The surface this binder covers is made mostly of β-strands and their neighbouring loops, with exposed backbone and a mix of greasy, polar and charged side chains. It belongs to a calcium-mediated lectin domain-containing protein from Ophiocordycipitaceae, and the sequence shown may be a single domain of that protein.

Target sequence: MPAKVHISANKAIISGASGNFRSATIKANADVLQLVTIRVDETDFRFTGMGEADKIIGSTQLPDSFDKIEVTSEFVDGQKARPSVELRNMGFSSLGAGGKLVIVAENGDDESFDDTIIEFHA

The starting design is a 69-residue minibinder with four helices followed by a short strand and a tail: NSFEDFLEKLGKKYGLSLSEFKQFLIFERIDLDEFRKVLEEEGLSFEEQDKIFEEFFKSLSNYQFSPRQ

Backbone model:
Amino acid sequence: MPAKVHISANKAIISGASGNFRSATIKANADVLQLVTIRVDETDFRFTGMGEADKIIGSTQLPDSFDKIEVTSEFVDGQKARPSVELRNMGFSSLGAGGKLVIVAENGDDESFDDTIIEFHA
Amino acid sequence: NSFEDFLEKLGKKYGLSLSEFKQFLIFERIDLDEFRKVLEEEGLSFEEQDKIFEEFFKSLSNYQFSPRQ
């Protein structure tokens, strides 16, 4: 069954993707702290960071088998964490040969849609 | 460094390692006004509290936490 992505608010749920992705890379394009939680079944992988020019703020290997991935994106505004306004599924780039799935997030202030970039790699 | 030593000691009061304490503060949404009260009880001036917050957020500018279940 092909992978499915369902986005709601600041969350993206990826199902049917077991064995499709071996790793995730998190990048930032914001001058405020970005907060990312990647939940693979019951395990949370968490990252914080900020930067420019697609700054890599973290990466992780994924378990060999899982039922579901849930991505949650937030950012710091003042001294509070706030949900990203919108996430977008940028589609499957080069996936015909085992490419990647890209999820992007927007904090809501500049409509760049690259404040946080989460890449899942085959 | 003295910032991380301070936070590590403070985290121990909650039974947490430094990394766990940072994760608790930023992801478990402890009320940061309540954190200021904790710092005030530790004898820090308002200016020192501001410096602690500045260093805290700076320390998270490229940070990956241990996975949790």

Every structure and every outcome described here comes from computational prediction, not measurement. Each step makes one or more replacements in the binder and is compared with the template, meaning the best design up to that point.

What does L60Y, in the binder's fourth helix, do to the starting design?

It is predicted to be severely damaging, and the template stays as it is. L60 rests against target L33 while its backbone hydrogen-bonds to target T48 and G49. With tyrosine, no reliable bound arrangement emerges. A larger, more rigid side chain may fit poorly so close to these backbone bonds.

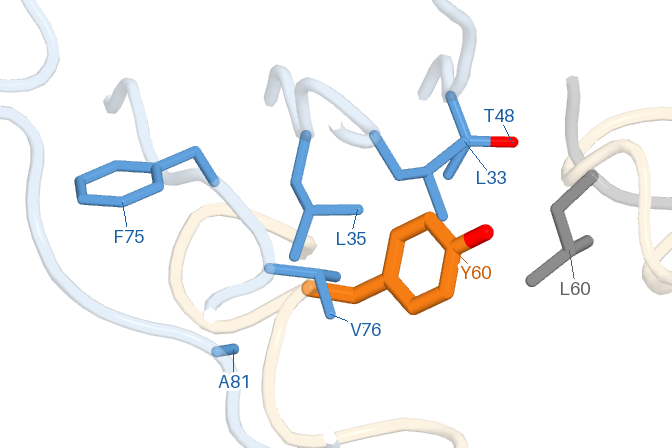
L60Y laid onto the earlier design's pose near target L33, L35, T48 and V76, with the old side chain gray, the new one orange and target residues blue. Here and below, any dashes link polar atoms that lie close in one sampled model; only those that persist from model to model count as bonds in the text.

How does the binder respond to F27M+R29N in its second helix?

This variant is expected to be a far weaker binder and is dropped. F27 lies across target L35, R46 and T48, and R29 forms a salt bridge with target E74. The variant cannot be placed with confidence. It gives up both a flat ring and a positive charge, and either loss could be responsible.

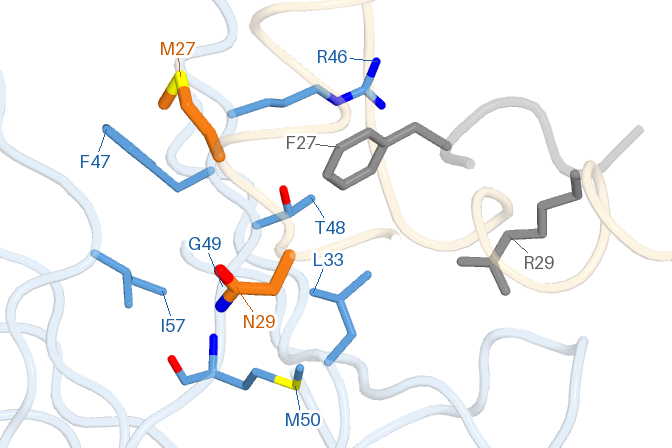
F27M+R29N laid onto the earlier design's pose, with target L33, R46, F47 and T48.

What about I26E+Q64T, in the second helix and the short strand?

The pair is predicted to be harmful and is not kept. In the template, I26 touches target L35, while Q64 lies on target F47 and hydrogen-bonds to the backbone of target S59. The variant's position is uncertain. Glutamate is a poor partner for leucine, and threonine may be too short to reach S59, but the effects cannot be separated.

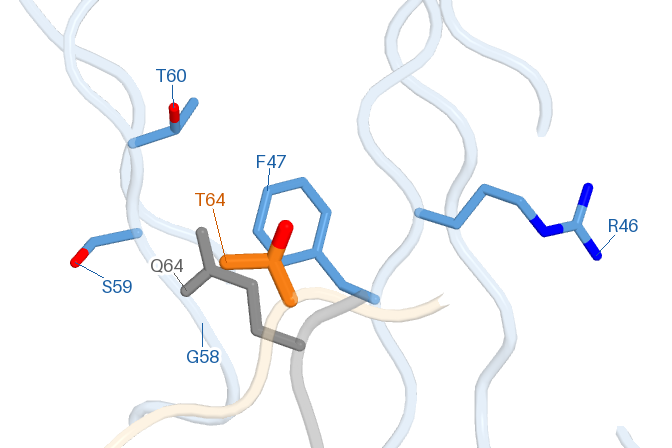
Q64T with target R46, F47 and S59.

How does S61V+F65Q, on either side of the binder's strand, fare?

Heavy damage is predicted, so the template is unchanged. S61 contacts target M50 and bonds to its backbone, and F65 does the same with target R46. No dependable complex is found for the variant. Valine could strain the end of the helix, or glutamine could be an inadequate substitute for the ring lying on R46.

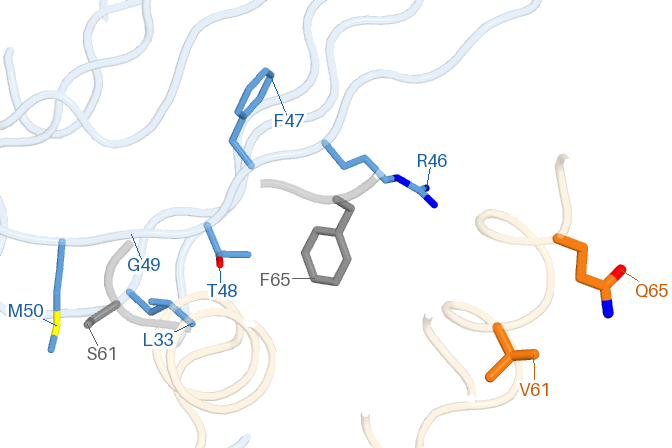
S61V+F65Q laid onto the earlier design's pose, with target R46, T48, G49 and M50.

What follows from Q23E in the second helix?

The replacement is predicted to be advantageous and enters the template. Glutamate still lies against target R46, but the glutamine's hydrogen bond becomes a salt bridge. A negative charge on a side chain of the same shape plausibly suits this arginine, which binder E28 also engages. In the tail, binder Q69 gains a hydrogen bond to target T43.

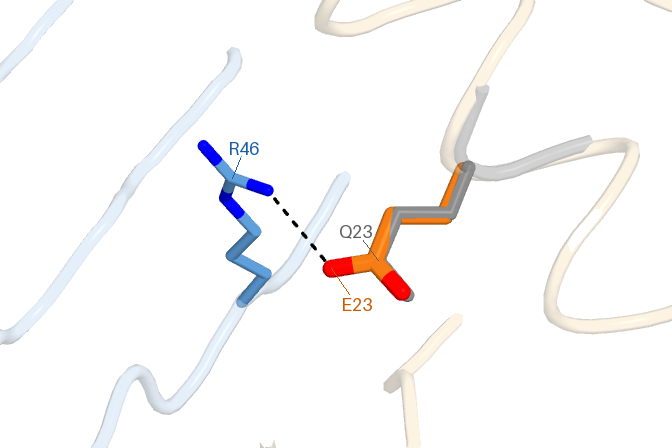
Q23E beside target R46.

What is the effect of F65L, just past the binder's strand?

A much weaker binder is expected, and phenylalanine stays. In this template F65 covers target R46 and T48 and bonds to the R46 backbone; with leucine, the model settles on no trustworthy placement. Since leucine is also hydrophobic, greasiness alone seems insufficient. The broad face of the ring, which can lie along an arginine, probably matters.

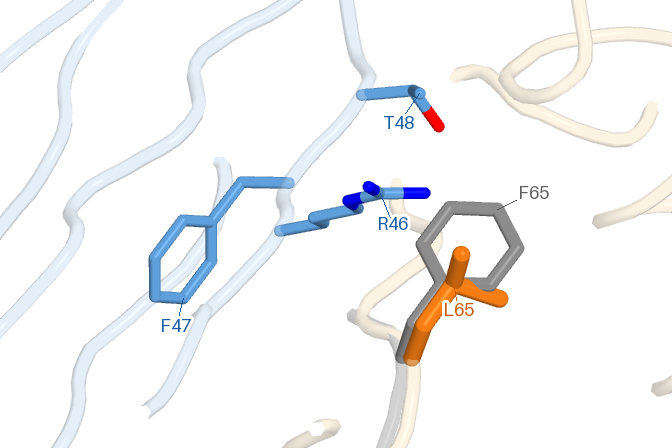
F65L with target R46, F47 and T48.

Where does I30G+Y63H, in the loop after the second helix and in the strand, lead?

This step is predicted to be helpful, and both replacements are carried forward. I30 only grazes target K80 and A81, and glycine makes no lasting contact at this stage. H63 keeps the backbone bond that tyrosine makes to target T48, while binder S61 stops resting on target M50. These contacts do not explain the gain, though glycine may let the loop turn more easily.

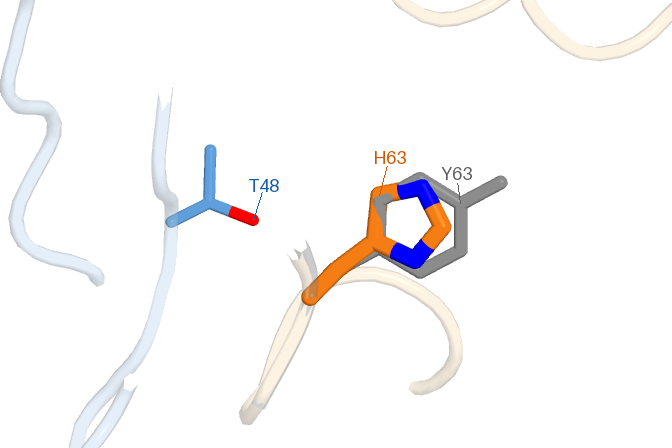
Y63H beside target T48.

What happens with E23Y+F27Y+L60F+Q69H?

The combination is predicted to be very harmful and is discarded, with no credible docking of the variant. It removes E23's salt bridge to target R46, adds a hydroxyl to the ring lying on target L35, enlarges the side chain against target L33, and alters the tail's contact with target T43. No single cause can be assigned, although L60F echoes the earlier setback with a ring at that position.

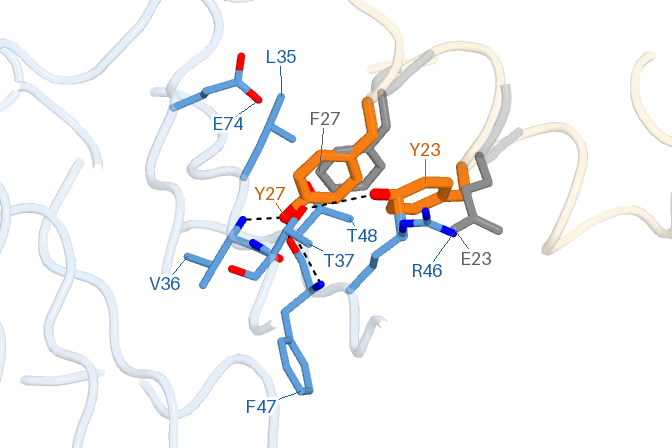
E23Y+F27Y with target L35, R46, T48 and E74.

How does V38I+N62T, in the third helix and the strand, compare with the template?

It is expected to be a stronger binder and becomes the new template. Position 38 has no regular contact with the target before or after. N62 merely brushes the target's strands, whereas T62 hydrogen-bonds to target K55 and leans on target I57. Binder S61 also regains its packing on target M50. Threonine offers a hydroxyl, a methyl group and a preference for strands, making it the likelier contributor, though it is not tested alone.

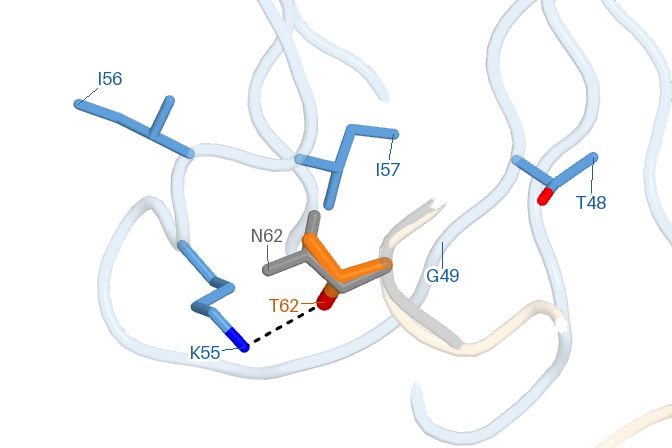
N62T with target T48, K55 and I57.

What comes of F53V in the fourth helix?

The smaller side chain is predicted to be advantageous and is kept. F53 presses on target Q79, while valine makes no sustained contact, and binder R36 loses its hydrogen bond to Q79. In exchange, binder L32 bonds to the Q79 backbone, binder I26 reaches target L33, and binder F27 reaches target V36. Removing the ring seems to let the surrounding residues settle against the target.

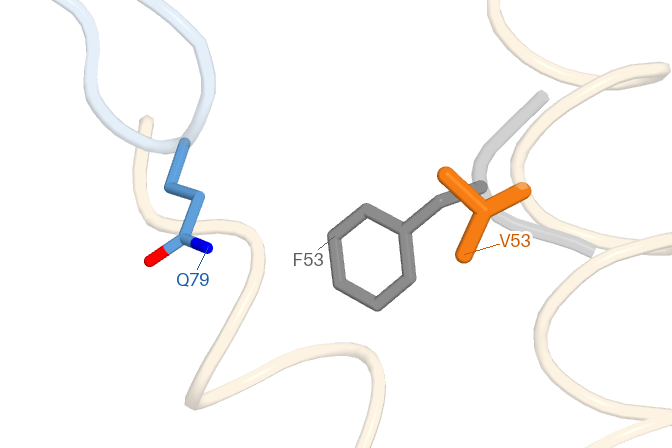
F53V beside target Q79.

Does K9R, in the first helix, make a difference?

It is predicted to be harmless but no improvement, so the template retains lysine. Neither side chain holds on to the target, and the charge is conserved, which fits the lack of change.

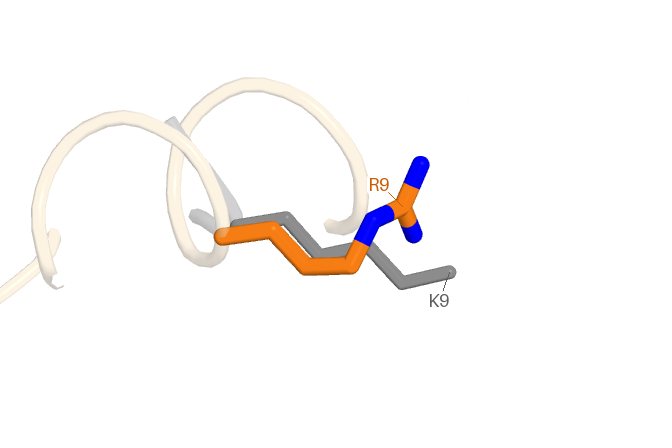
K9R, with no target residue near enough to be drawn.

What is the result of N1S+S19D+I52V+S61K?

Together they are predicted to be helpful, and all four join the template. Positions 1, 19 and 52 make no consistent target contact in either design. K61 preserves serine's packing and backbone bond with target M50, while binder T62 loses its hydrogen bond to target K55. The contacts offer no clear reason for the gain, and no one replacement can be credited.

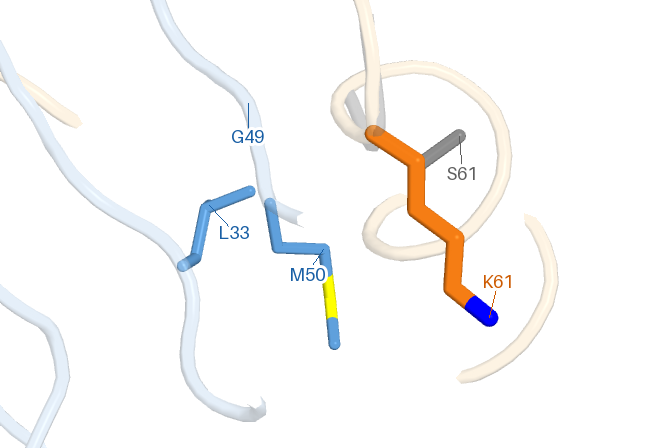
S61K with target L33, G49 and M50.

How does the design fare with E4Y+G30K+D33E+T62G?

It is expected to be a far weaker binder and is set aside. The binder shifts on the target. K30 keeps the backbone bond that G30 now makes to target A81 and adds a salt bridge to target E74. However, E33 lacks the aspartate's contact with target Q79, and G62 exchanges packing on target I57 for a backbone bond to target T48. Position 4 remains out of contact.

Elsewhere, binder I26 leaves target L33, binder F27 leaves target V36, and binder D31 loses its salt bridge to target K80. The new polar contacts apparently cannot make up for the disturbed fit.

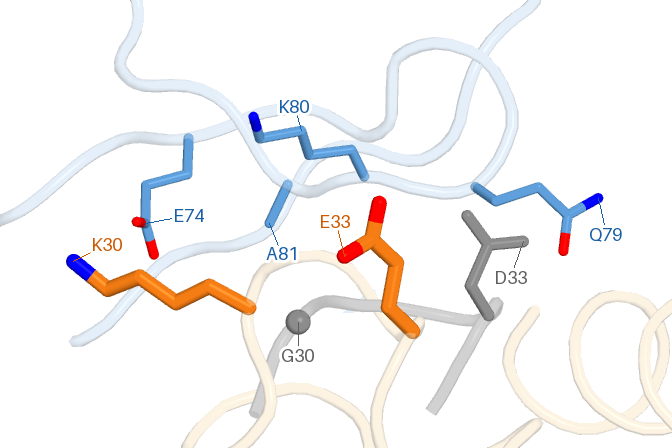
G30K+D33E with target E74, Q79, K80 and A81.

What does E54R do in the fourth helix?

The replacement is predicted to be tolerated, ranking about level with the template, and is not adopted. Neither residue engages the target steadily, which probably explains why reversing the charge matters so little.

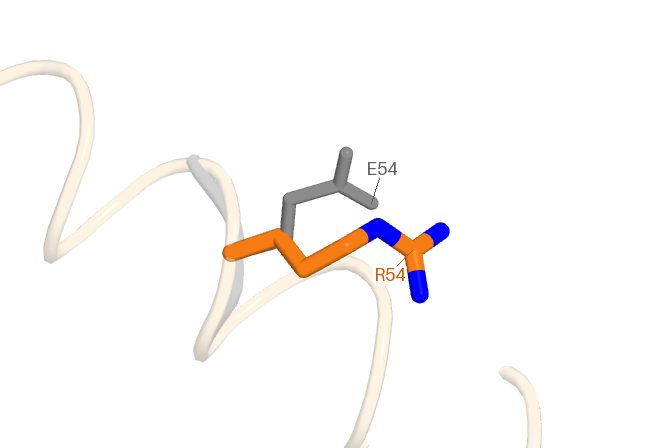
E54R, with no target residue within drawing range.

What if G30I+H63Y restores the starting residues at those positions?

The reversal is predicted to be damaging, so glycine and histidine remain. I30 touches target A81 but lacks glycine's backbone bond to it, and the salt bridge from binder D31 to target K80 disappears. Y63 keeps the backbone bond to target T48, and binder F65 gains contact with T48. Glycine may permit a loop shape that suits this site, but the two positions again change together.

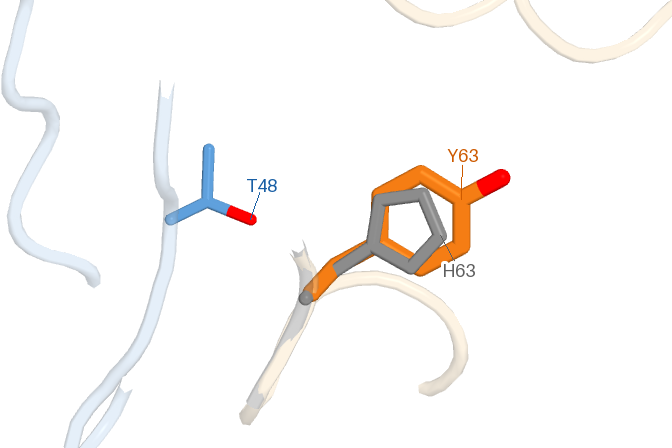
H63Y beside target T48.

What is the outcome of L32N+F57I, in the third and fourth helices?

A weaker binder is expected, and the template stands. N32 retains leucine's contacts with target Q79 and adds a hydrogen bond to the backbone of target G78. Binder F57 covers target L33 and V76, whereas isoleucine hardly reaches L33, and binder D31 again parts from target K80. The lost hydrophobic cover may outweigh the added bond, though asparagine could also unsettle the binder's helix.

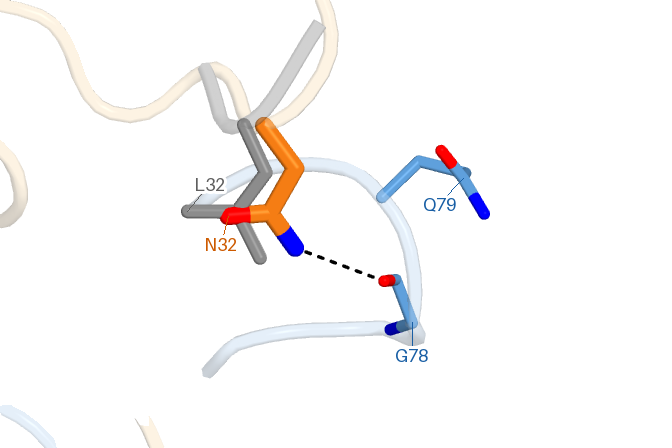
L32N with target G78 and Q79.

How does S17N+E54R, in the loop after the first helix and in the fourth helix, turn out?

The pair is predicted to be harmful and is rejected. Neither position has a stable contact with the target, yet binder D31 loses its salt bridge to target K80 while binder F65 gains contact with target T48. Because E54R alone changes little, suspicion falls on S17N or on the combination, presumably acting indirectly.

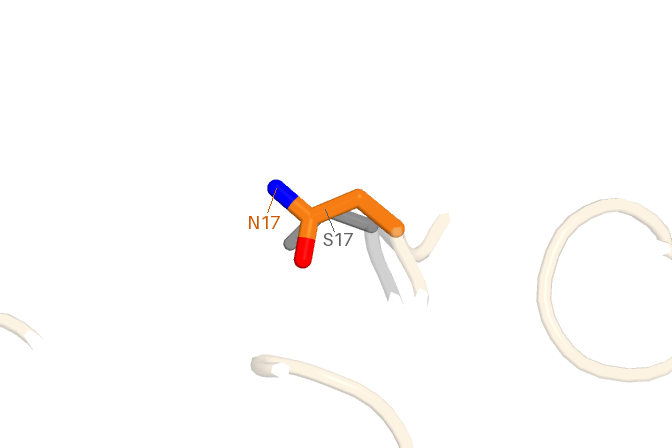
S17N, with no target residue close enough to show.

What does E23K+G30S+F65Y+R68Q do to the template?

It is predicted to be severely damaging and is not carried forward. The variant has no convincing bound position. In the template, E23 pairs with target R46, F65 lies on that arginine, and the backbones of G30 and R68 bond to target A81 and D44. Lysine would be expected to repel R46, and tyrosine adds a hydroxyl at a sensitive position, but no replacement is isolated.

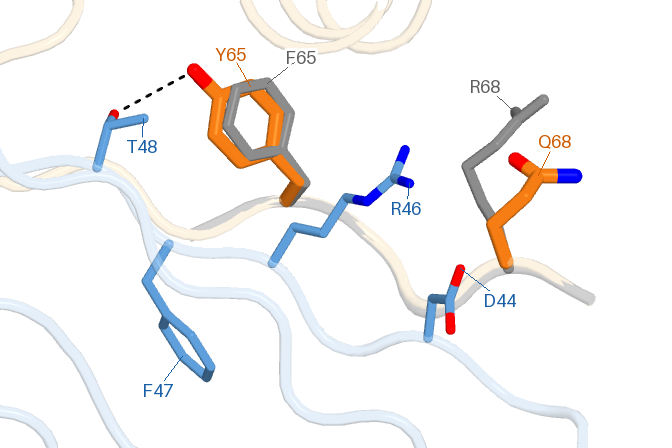
F65Y+R68Q with target D44, R46, F47 and T48.

The best design overall is the template reached with N1S+S19D+I52V+S61K, which also carries Q23E, I30G+Y63H, V38I+N62T and F53V. It is expected to be a far stronger binder than the starting design, and its interface is predicted with confidence.

Final sequence: SSFEDFLEKLGKKYGLSLDEFKEFLIFERGDLDEFRKILEEEGLSFEEQDKVVEEFFKSLKTHQFSPRQ

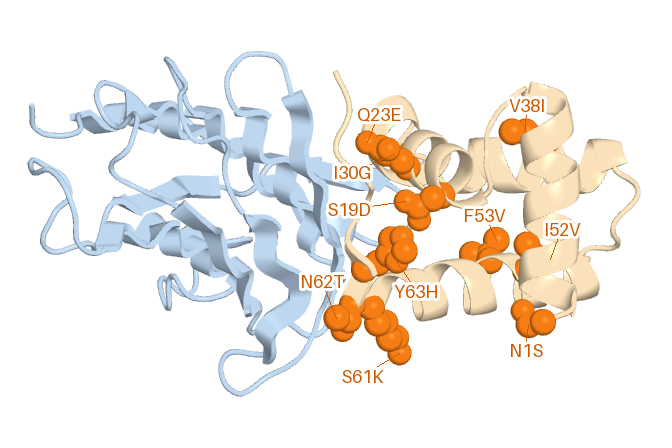
The whole final complex, with the target pale blue, the binder pale orange and the side chains that differ from the start as orange spheres.

What, then, does this target want from a binder?

The predictions favor surrounding target R46 with acids at binder positions 23 and 28 and phenylalanines at 27 and 65. They also favor backbone pairing between binder residues 60 to 68 and the target stretch from D44 to M50, supported by threonine at 62 against target I57 and glutamine at 64 against target F47. The greasy patch of target L33, L35, V36 and V76 is best covered by binder I26, F27, F57 and L60.

Near target Q79 to A81, the favored designs have glycine at 30, aspartate at 31 to pair with target K80, and the smaller valine at 53. Histidine at 63 accompanies that glycine, with its own contribution unresolved.

The clearest things to avoid are tyrosine at 60 and leucine at 65, each predicted to be very harmful alone. Combinations that remove the acid at 23, replace F27 or F65, put a charge at 26 or shrink F57 also fare poorly. In these predictions, an extra hydrogen bond or salt bridge is not enough when existing packing is lost along the way.